# Minibinder variants against a 2'-5' RNA ligase family protein

The target is a 2'-5' RNA ligase family protein from Alphaproteobacteria.

Target sequence: MTDFCHDDELAYRRSRTPSSPGEGLALDEPYRLAHLPLVAPAHPDVIAAKPGRSYDMGRHERIFSLVLPVPHEALAASEGYQALEAELRAAPFAHKLAWDILPRRAAKLHATICGSLSRDTPPVIGDAARRALAAIGPVTVELRGLFSGNVNVGRLYLRAYPERRAGRNAFHALQEAMGRPTTDLYVMGLHNLVDHLDAHEAAALGTLIERWWDRPILRWTAGSLWVLGASDDLVLDGRVVEEIALG

Starting binder: MDFEDALTNLQFIAQNSGRPEFVARDYLKKNAKDNEEVMKIVKLFDEGKLTNKEYMDKIMDKVEELEEEEEKK

The predicted pose of the binder on its target:
């Protein structure tokens, strides 16, 4: 029986969108800068750019990250996933979801393990890091239900739960093999809102998040990681430039 | 949002934003404005005295330092 990290060990609960009865959900400034231009470019609250080297209508220079691939065909075949999608399509906010985004990026679904490793050119991953990753071997992961964060408010995700190996979060080992700080959030981008939610819509979203929080969506064992290049945070035109074996 | 929560969210921003330096700058100005050491680093970045990498390295080093101090309490 695989032992998965618990919410006490991860940061999902403390990083949720705050719930305020009777209030809507406002798209926050990071979302309006990095995400909204890509899904609703005519929206009046789009932040096209800020002074300095910010985003330009949601686009940026190519960045490369180390990511955990999510097997998209297995996800699409999951009964739990199909039920979640059906509930999202029936929700009062369904008309505010950019439904065309997910099919465009389905083959590149992922959860980031180590973000922003390099810009413009792929990172150099040395032999020591490669040996450390191989020594860790395959890792078992469980996607669970719907998540909305307290930053990038407007992006909806699924939450990845890594196995515990010898009482320890297996993703921490991957991050340490890369010489990177550990983190406790591993989200898979799912959908984007094209507008703010009113109070009724926000309440419906909150209800769905609570109902789906503990429901397993997909479980798999990952035998490799991707080095993924992208020029936007939705990864609309992402490119896998390397596959790194775990084992 | 208290300062500890803001620092935790900074790690999320750094991992999940293509240009984290600018998102973090605006986030810290809103959510950590009372931390003098952090805001000195943000000011140097605003004045063009740090590259994007130098800025993010300094911010993340300071976050890690503060988290280690909290764990010792």
């Amino acid at each position: 029986m695989t032992d998965f990290c618990h919410d006490d060990e991860l940061a999902y609960r403390r990083s949720r969108t705050p719930s305020s009865p009777g209030e809507g959900l406002a798209l926050d400034e990071p979302y309006r800068l990095a995400h909204l231009p890509l899904v609703a470019p005519a929206h009046p609250d789009v932040i096209a750019a800020k002074p300095g080297r910010s985003y330009d209508m949601g686009r940026h220079e190519r960045i490369f990250s180390l990511v955990l691939p999510v097997p998209h065909e297995a996800l699409a075949a999951s009964e739990g996933y199909q039920a979640l999608e059906a509930e999202l399509r029936a929700a009062p906010f369904a008309h505010k979801l950019a439904w065309d985004i997910l099919p465009r990026r389905a083959a590149k679904l992922h959860a980031t393990i180590c973000g922003s490793l390099s810009r413009d050119t792929p990172p150099v991953i040395g032999d020591a890091a490669r040996r450390a990753l191989a020594a860790i071997g395959p890792v078992t992961v469980e996607l669970r239900g719907l998540f909305s964060g307290n930053v990038n408010v407007g992006r909806l995700y699924l939450r990845a739960y890594p196995e515990r190996r010898a009482g320890r979060n297996a993703f921490h080992a991957l991050q340490e093999a890369m010489g990177r700080p550990t983190t406790d959030l591993y989200v898979m981008g799912l959908h984007n809102l094209v507008d703010h939610l009113d109070a009724h819509e926000a309440a419906a979203l909150g209800t769905l998040i609570e109902r789906w929080w503990d429901r397993p969506i997909l479980r798999w064992t990952a035998g490799s990681l991707w080095v993924l290049g992208a020029s936007d945070d939705l990864v609309l035109d992402g490119r896998v430039v390397e596959e790194i074996a775990l084992g | 949002m208290d300062f500890e929560d803001a620092l935790t969210n900074l790690q999320f921003i750094a991992q999940n934003s293509g240009r984290p330096e600018f998102v973090a700058r605006d986030y810290l100005k809103k959510n950590a404005k009372d931390n003098e050491e952090v805001m000195k680093i943000v000011k140097l970045f605003d004045e063009g005295k740090l590259t994007n990498k130098e800025y993010m390295d300094k911010i993340m080093d300071k976050v890690e330092e503060l988290e280690e101090e909290e764990e010792k309490k």

All structures and binding outcomes here are computed predictions, not experimental measurements.

Variant 1. If N9L and F22Y are tested together, the variant is predicted to come out behind the starting design. The binder's Asn9, in helix 1, hydrogen bonds to target Asn150, while its Phe22, in helix 2, rests against target Gly52 and Arg53. Leucine cannot make that side-chain hydrogen bond, and tyrosine adds a hydroxyl to a nonpolar ring. The variant cannot be placed reliably on the target, and either substitution could be responsible. The starting design remains the current lead.

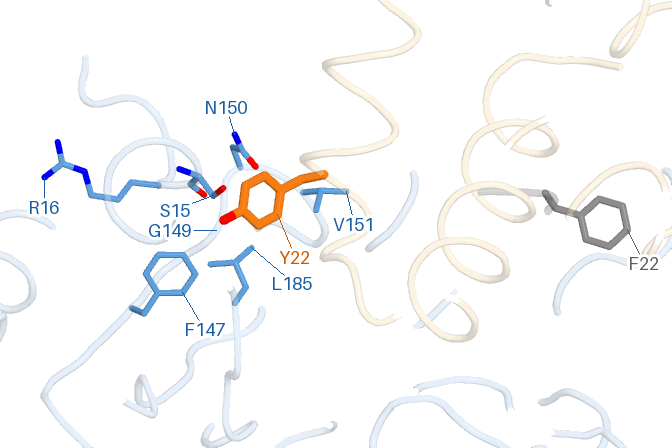
F22Y, with the variant laid onto the earlier pose and target Asn150, Val151 and Leu185 drawn; in close-ups the old side chain is gray, the new one orange and target residues blue. The close-ups each come from a single predicted structure, whose polar contacts are dashed; a bond that most other predictions lack is treated as absent in the text.

Variant 2. F12Q with S17D vs. the current lead: weaker predicted binding. The binder's Phe12 extends from helix 1 onto a hydrophobic patch formed by target Val151, Leu185 and Val187, a surface that polar glutamine should suit poorly. Binder Ser17, in the following loop, only grazes target Tyr55, Ser116 and Asp233, and an aspartate there could repel Asp233. Both explanations are plausible, but the variant has no dependable bound structure to distinguish them. Neither substitution is kept.

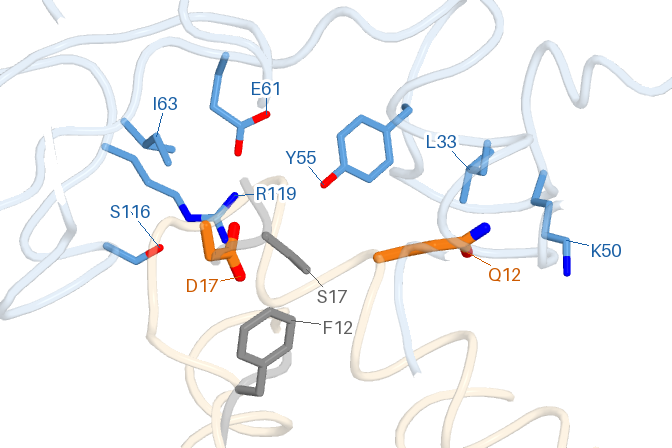
F12Q and S17D, laid onto the earlier pose, with target Tyr55, Glu61, Ser116 and Arg119.

Variant 3. Introducing R19F and E21M is expected to lower binding to the target. The binder's loop residue Arg19 lies along target Ser54, Tyr55 and His60, hydrogen bonds to Tyr55 through its backbone and forms a salt bridge with Glu61. Binder Glu21, in helix 2, pairs with target Arg119. The two nonpolar replacements can form neither salt bridge, which may be why the binding mode becomes uncertain. The lead is unchanged.

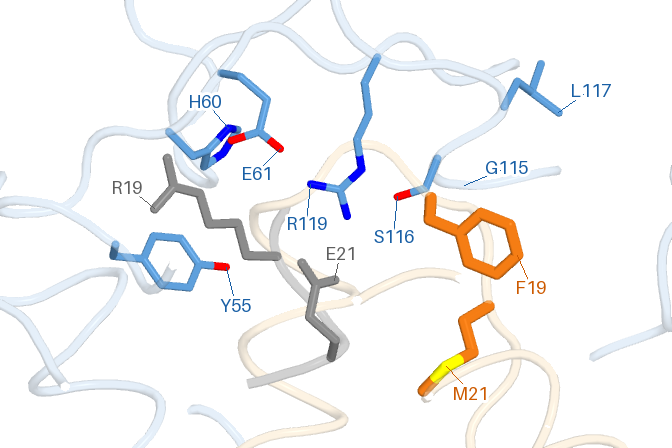
R19F and E21M, laid onto the earlier pose, with target Tyr55, His60, Glu61 and Arg119.

Variant 4. If F22Y is tested alone, the prediction is that it falls behind the current lead. The added hydroxyl is enough to leave the model unsure where the binder sits. The binder's Phe22 lies against the target loop at Gly52 and Arg53, where there may be no room or hydrogen-bond partner for an extra polar atom. This substitution could account for variant 1 by itself, so the effect of N9L remains unknown. Phe22 stays.

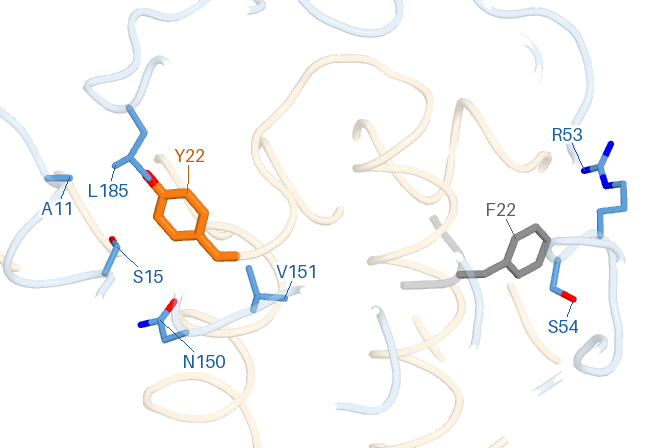
F22Y, laid onto the earlier pose, with target Arg53, Ser54, Asn150 and Val151.

Variant 5. R25W vs. the current lead: weaker in the prediction. The binder's Arg25, in helix 2, only brushes target Pro51. Tryptophan can stack well on proline, but this variant yields no trustworthy complex. So faint an original contact does little to explain the result, although a bulky aromatic ring may be a poor substitute for a flexible, charged side chain at the rim of the interface. Arg25 is retained.

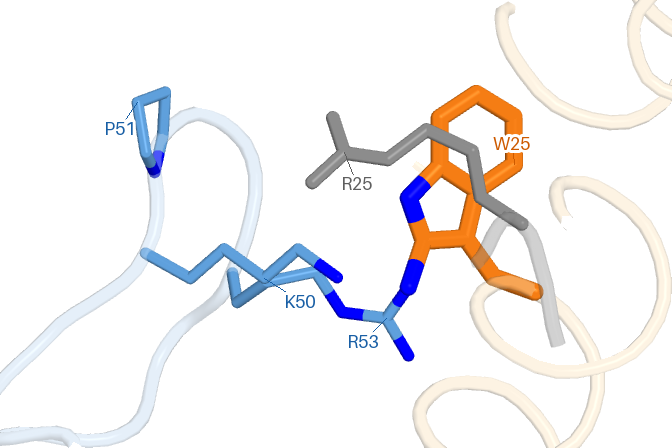
R25W, with target Lys50, Pro51 and Arg53.

Variant 6. Introducing D5T and N9D is predicted to raise binding to the target by a large margin. Both positions are in the binder's helix 1. Asp5 has no lasting target contact, whereas Thr5 lightly meets target Arg14 and Asn150. Asp9 keeps the hydrogen bond that Asn9 makes to target Asn150 and also fits against Asn150 and Val151. Further along the helix, binder Gln11 gains contact with target Thr183. Aspartate is nearly the same shape as asparagine and is a strong hydrogen-bond acceptor, so it may seat the helix more snugly. The gain belongs to the pair, however, and both substitutions go into the new lead.

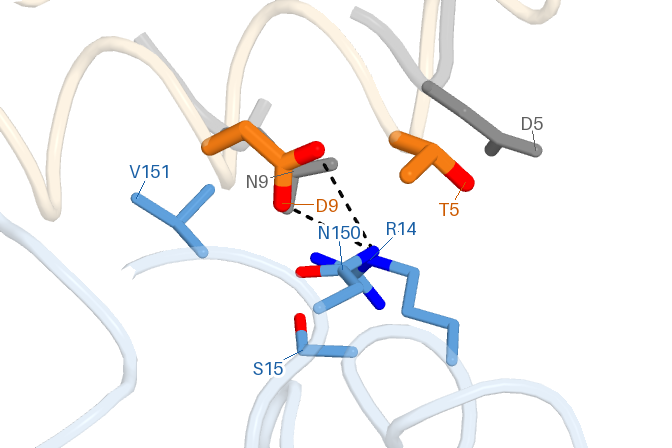
N9D and D5T, with target Arg14, Ser15, Asn150 and Val151.

Variant 7. If T8V and E21Q are tested together, they are expected to finish far behind the current lead. The binder's Thr8, in helix 1, sits against target Ala11 and Leu185 and hydrogen bonds to Arg14. Valine preserves its shape but lacks the hydroxyl. Glutamine likewise preserves the shape of binder Glu21 but lacks the charge for its salt bridge with target Arg119. No convincing complex emerges, which suggests that at least one of these polar groups matters. Both substitutions are dropped.

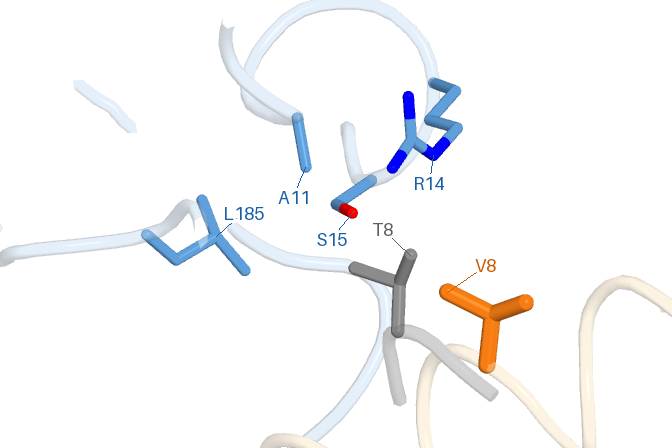
T8V, laid onto the earlier pose, with target Ala11, Arg14, Ser15 and Leu185.

Variant 8. R19M vs. the current lead: much weaker predicted binding. In this lead, the binder's Arg19 hydrogen bonds to the backbone of target Arg53 and Ser54, in addition to its contacts with Tyr55 and His60 and its salt bridge with Glu61. Methionine is also long and flexible, but it has no charge and no side-chain hydrogen-bond donor. With this single change the binder's placement becomes unreliable, so the guanidinium group of arginine probably helps anchor the loop. Arg19 stays.

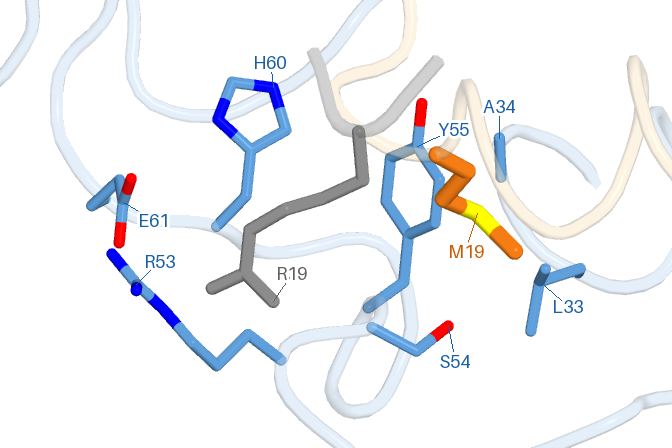
R19M, laid onto the earlier pose, with target Arg53, Ser54, Tyr55, His60 and Glu61.

Variant 9. Introducing F45W should, by the prediction, raise binding to the target. Position 45 is in the binder's helix 3, and neither phenylalanine nor tryptophan makes sustained contact with the target. Elsewhere, binder Asp26 comes to rest against target Pro30, while binder Gln11 loses its contact with target Thr183. The larger ring may adjust how the binder's own helices fit together, but the contacts give no clear explanation. F45W is carried forward in the new lead.

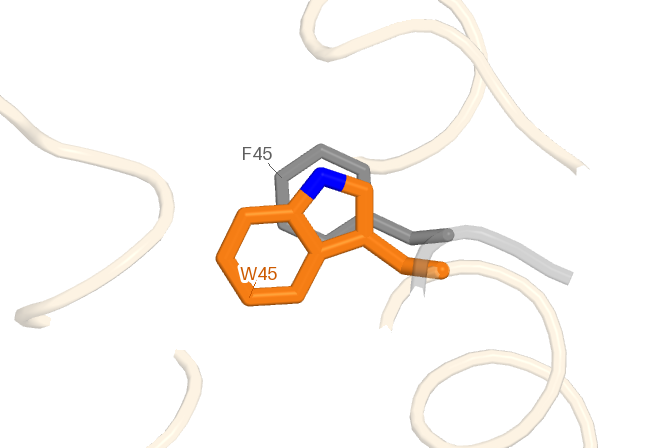
F45W, with no target residue near enough to be drawn.

Variant 10. If F12I and R19Y are tested together, they are predicted to land far behind the current lead. The binder's Phe12 now covers target Tyr157 as well as Val151, Leu185 and Val187. Isoleucine is hydrophobic, but it is smaller and branches close to the backbone, so it may not span this patch. Tyrosine replaces binder Arg19, which hydrogen bonds to the backbone of target Arg53, with a rigid, neutral ring. The variant has no well-defined bound position. Since changing Arg19 alone is already costly in variant 8, this says little about isoleucine at position 12. The lead stands.

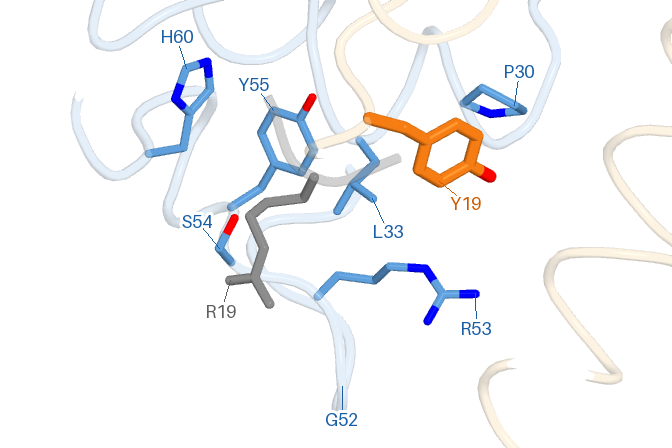
R19Y, with target Arg53, Ser54, Tyr55 and His60.

Variant 11. Y27W vs. the current lead: far weaker, as modelled. The binder's Tyr27 reaches from helix 2 to target Val151, which binder Phe12 also contacts. Tryptophan keeps the aromatic character but is wider and lacks the hydroxyl, and it may crowd this shared surface. The resulting complex is too uncertain to show whether it does. Tyr27 is kept.

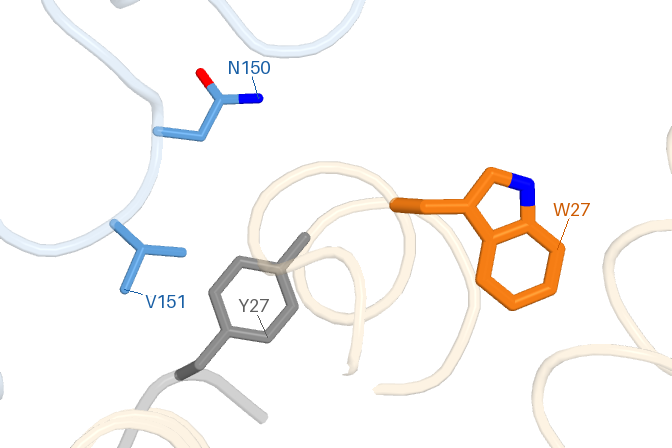
Y27W, laid onto the earlier pose, with target Asn150 and Val151.

Variant 12. Introducing E4Y is expected to lower binding to the target sharply. The binder's Glu4, near the start of helix 1, lies against target Arg14 and forms a salt bridge with it. Tyr4 still lies against Arg14, with a hydrogen bond in place of the salt bridge. Binder Asp9 loses its close fit against target Asn150, while binder Arg19 gains contact with target Arg119. The lost charge pair is not necessarily the cause, since the stiff ring may instead disturb how helix 1 sits. The substitution is not adopted.

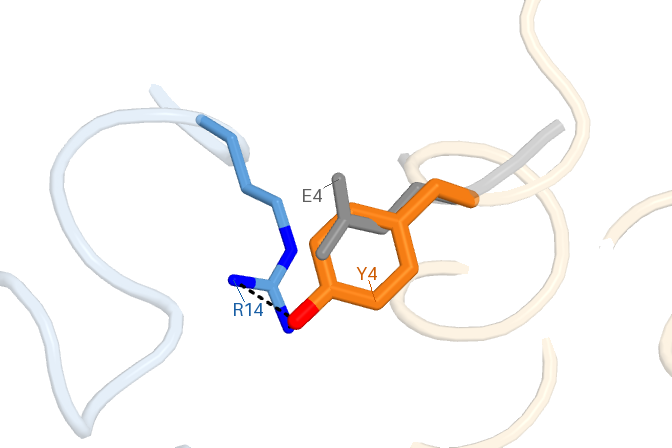
E4Y, with target Arg14.

Variant 13. If F22Y and Y27R are tested together, the model puts them far behind the current lead. Both are in the binder's helix 2, where Phe22 lies along target Gly52, Arg53 and Ser54 and Tyr27 contacts target Val151. Arginine brings a charge to a nonpolar contact, and F22Y is already unfavorable alone in variant 4. No reliable binding mode is found, and the share due to Y27R cannot be separated out. Both original rings stay.

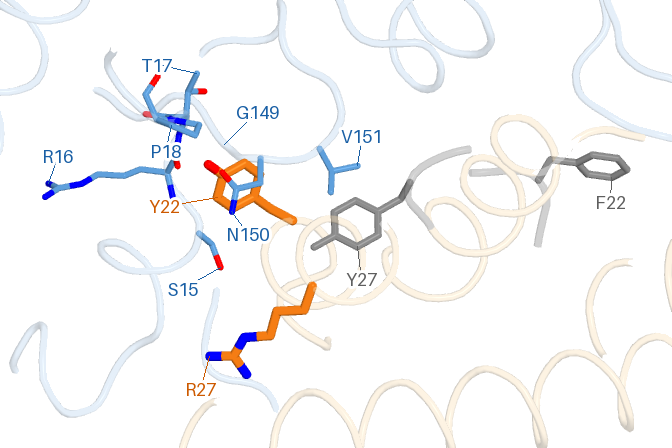
F22Y and Y27R, laid onto the earlier pose, with target Gly149, Asn150 and Val151.

Variant 14. Q15L with N16A vs. the current lead: much weaker computed binding. The binder's Gln15, in helix 1, hydrogen bonds to the backbone of target Ile113 and Gly115 and contacts Cys114 and Thr183. Its neighbor Asn16 only skims target Thr112 and Asp233. The substitutions remove both amides, and the model can no longer position the binder with any certainty. Leucine's inability to hydrogen bond to the target backbone is a likely cause, although N16A may contribute. Neither is carried forward.

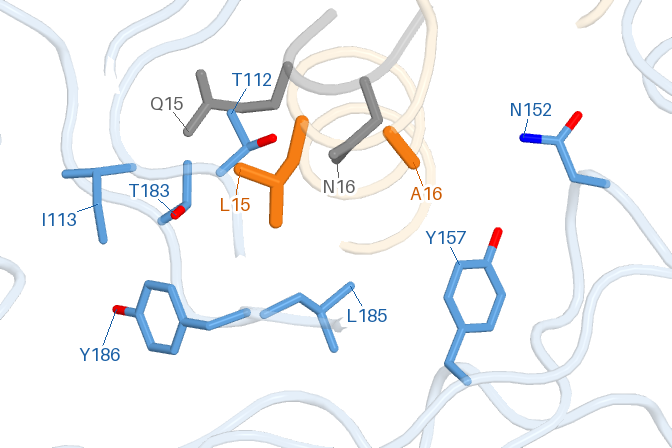
Q15L and N16A, with target Thr112, Ile113, Thr183 and Leu185.

Variant 15. Introducing E4R and Q15N is predicted to raise binding to the target. The binder's Arg4 still lies against target Arg14, but now puts a like charge where Glu4 forms a salt bridge. Binder Asn15, shorter than glutamine, keeps the hydrogen bond to the backbone of target Gly115 and nestles against that residue, giving up Ile113, Cys114 and Thr183. Binder Gln11 regains its contact with target Thr183. The shorter amide may fit better, and arginines can stack despite their charge, but neither substitution can be credited separately. The salt bridge at position 4 appears dispensable in this combination, so its loss alone may not explain variant 12. Both substitutions enter the new lead.

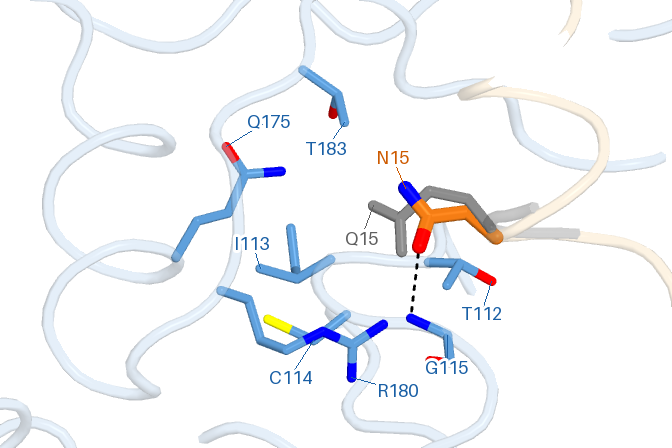
Q15N, with target Ile113, Cys114, Gly115 and Thr183.

Variant 16. If R19M is tested on this lead, it is expected to come out far behind. The binder's Arg19 lies along target Arg53, Ser54 and Tyr55, hydrogen bonds to the Arg53 backbone and pairs with Glu61. These interactions seem to outweigh any repulsion from nearby target Arg119. As in variant 8, methionine leaves the bound arrangement unresolved, so the intervening substitutions apparently do not relieve the dependence on arginine. The lead is unchanged.

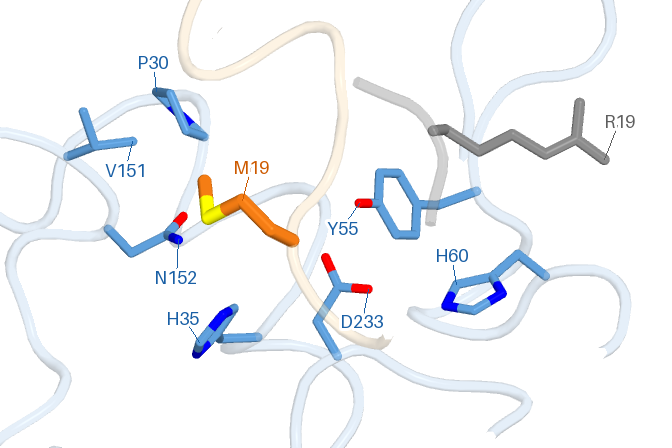
R19M, laid onto the earlier pose, with target Tyr55, His60 and Asp233.

Variant 17. N15G vs. the current lead: far weaker in the prediction. Without a side chain, the binder's Gly15 loses the hydrogen bond to the backbone of target Gly115 and makes only glancing contact with Thr112 and Gly115. The binder shifts on the target, and its Phe12 loses target Val151, its Arg19 loses the salt bridge with target Glu61, and its Phe22 loses target Lys50. The amide at position 15 therefore seems to hold much of the interface in register, although glycine may also loosen the helix. Asn15 stays.

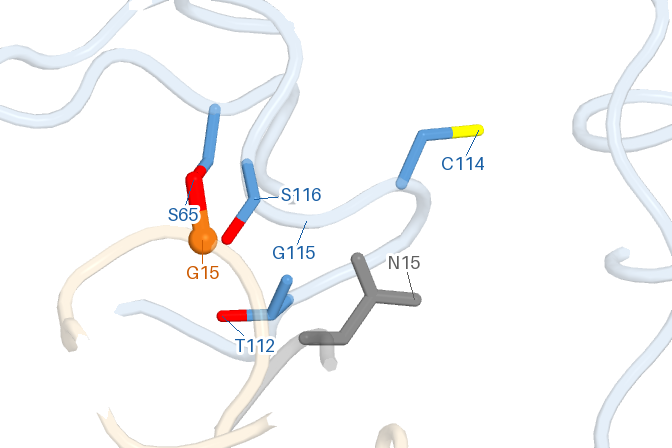
N15G, with the old binder laid onto the new pose and target Thr112, Cys114, Gly115 and Ser116 drawn.

Variant 18. Introducing R19M and K73Q is predicted to lower binding to the target greatly. Lys73 is the binder's C-terminal residue and has no persistent target contact. Methionine again removes the group through which binder Arg19 bonds to the target's Arg53 backbone and Glu61, and again no credible complex forms in the model. R19M alone is enough to account for this, and K73Q shows no sign of compensating. Neither is kept.

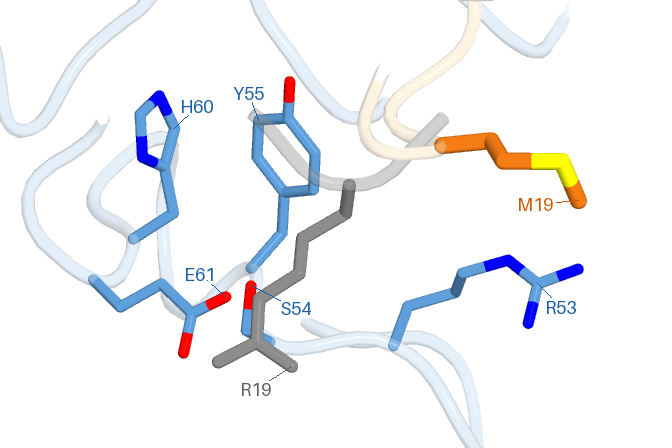
R19M, with target Arg53, Ser54, Tyr55, His60 and Glu61.

The best design overall is variant 15, which carries E4R, D5T, N9D, Q15N and F45W. It is predicted to bind far better than the starting design, and its interface is modelled with confidence.

Final binder: MDFRTALTDLQFIANNSGRPEFVARDYLKKNAKDNEEVMKIVKLWDEGKLTNKEYMDKIMDKVEELEEEEEKK

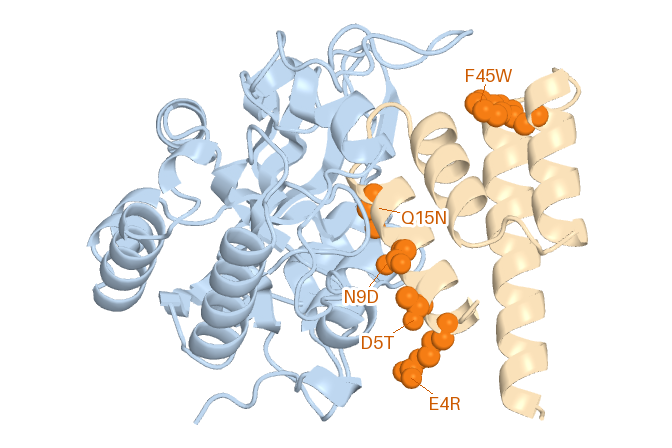
The whole final complex, with the target in pale blue, the binder in pale orange and the side chains that differ from the start as orange spheres.

The predictions favor a binder whose helix 1 surrounds a hydrophobic contact with well-placed polar groups. Binder Phe12 covers target Val151, Tyr157, Leu185 and Val187, with binder Ile13 and Tyr27 also meeting Val151. Binder Thr8 hydrogen bonds to target Arg14, and binder Asp9 to target Ser15 and Asn150. Position 15 appears to need an amide that reaches the backbone of target Gly115, with asparagine in the best design. Position 4 accepts glutamate or, alongside Asn15, arginine.

In the binder's loop and helix 2, the predictions favor Gly18, whose backbone bonds to target Tyr55, Arg119 and Asp233, and especially Arg19, which engages target Arg53 to Tyr55 and Glu61. They also favor an unsubstituted phenyl ring at binder position 22 against the target loop from Lys50 to Ser54. Binder Val23 and Asp26 rest on target Pro30, and Asp26 pairs with target Lys50. Away from the interface, tryptophan is preferred to phenylalanine at binder position 45.

The binder substitutions most clearly disfavored, each tried alone, are methionine at 19, glycine at 15, tyrosine at 4 or 22, and tryptophan at 25 or 27. Replacements of binder Thr8, Phe12, Asn16, Ser17 and Glu21 appear only in unfavorable pairs, so the case for keeping each of those residues is less certain.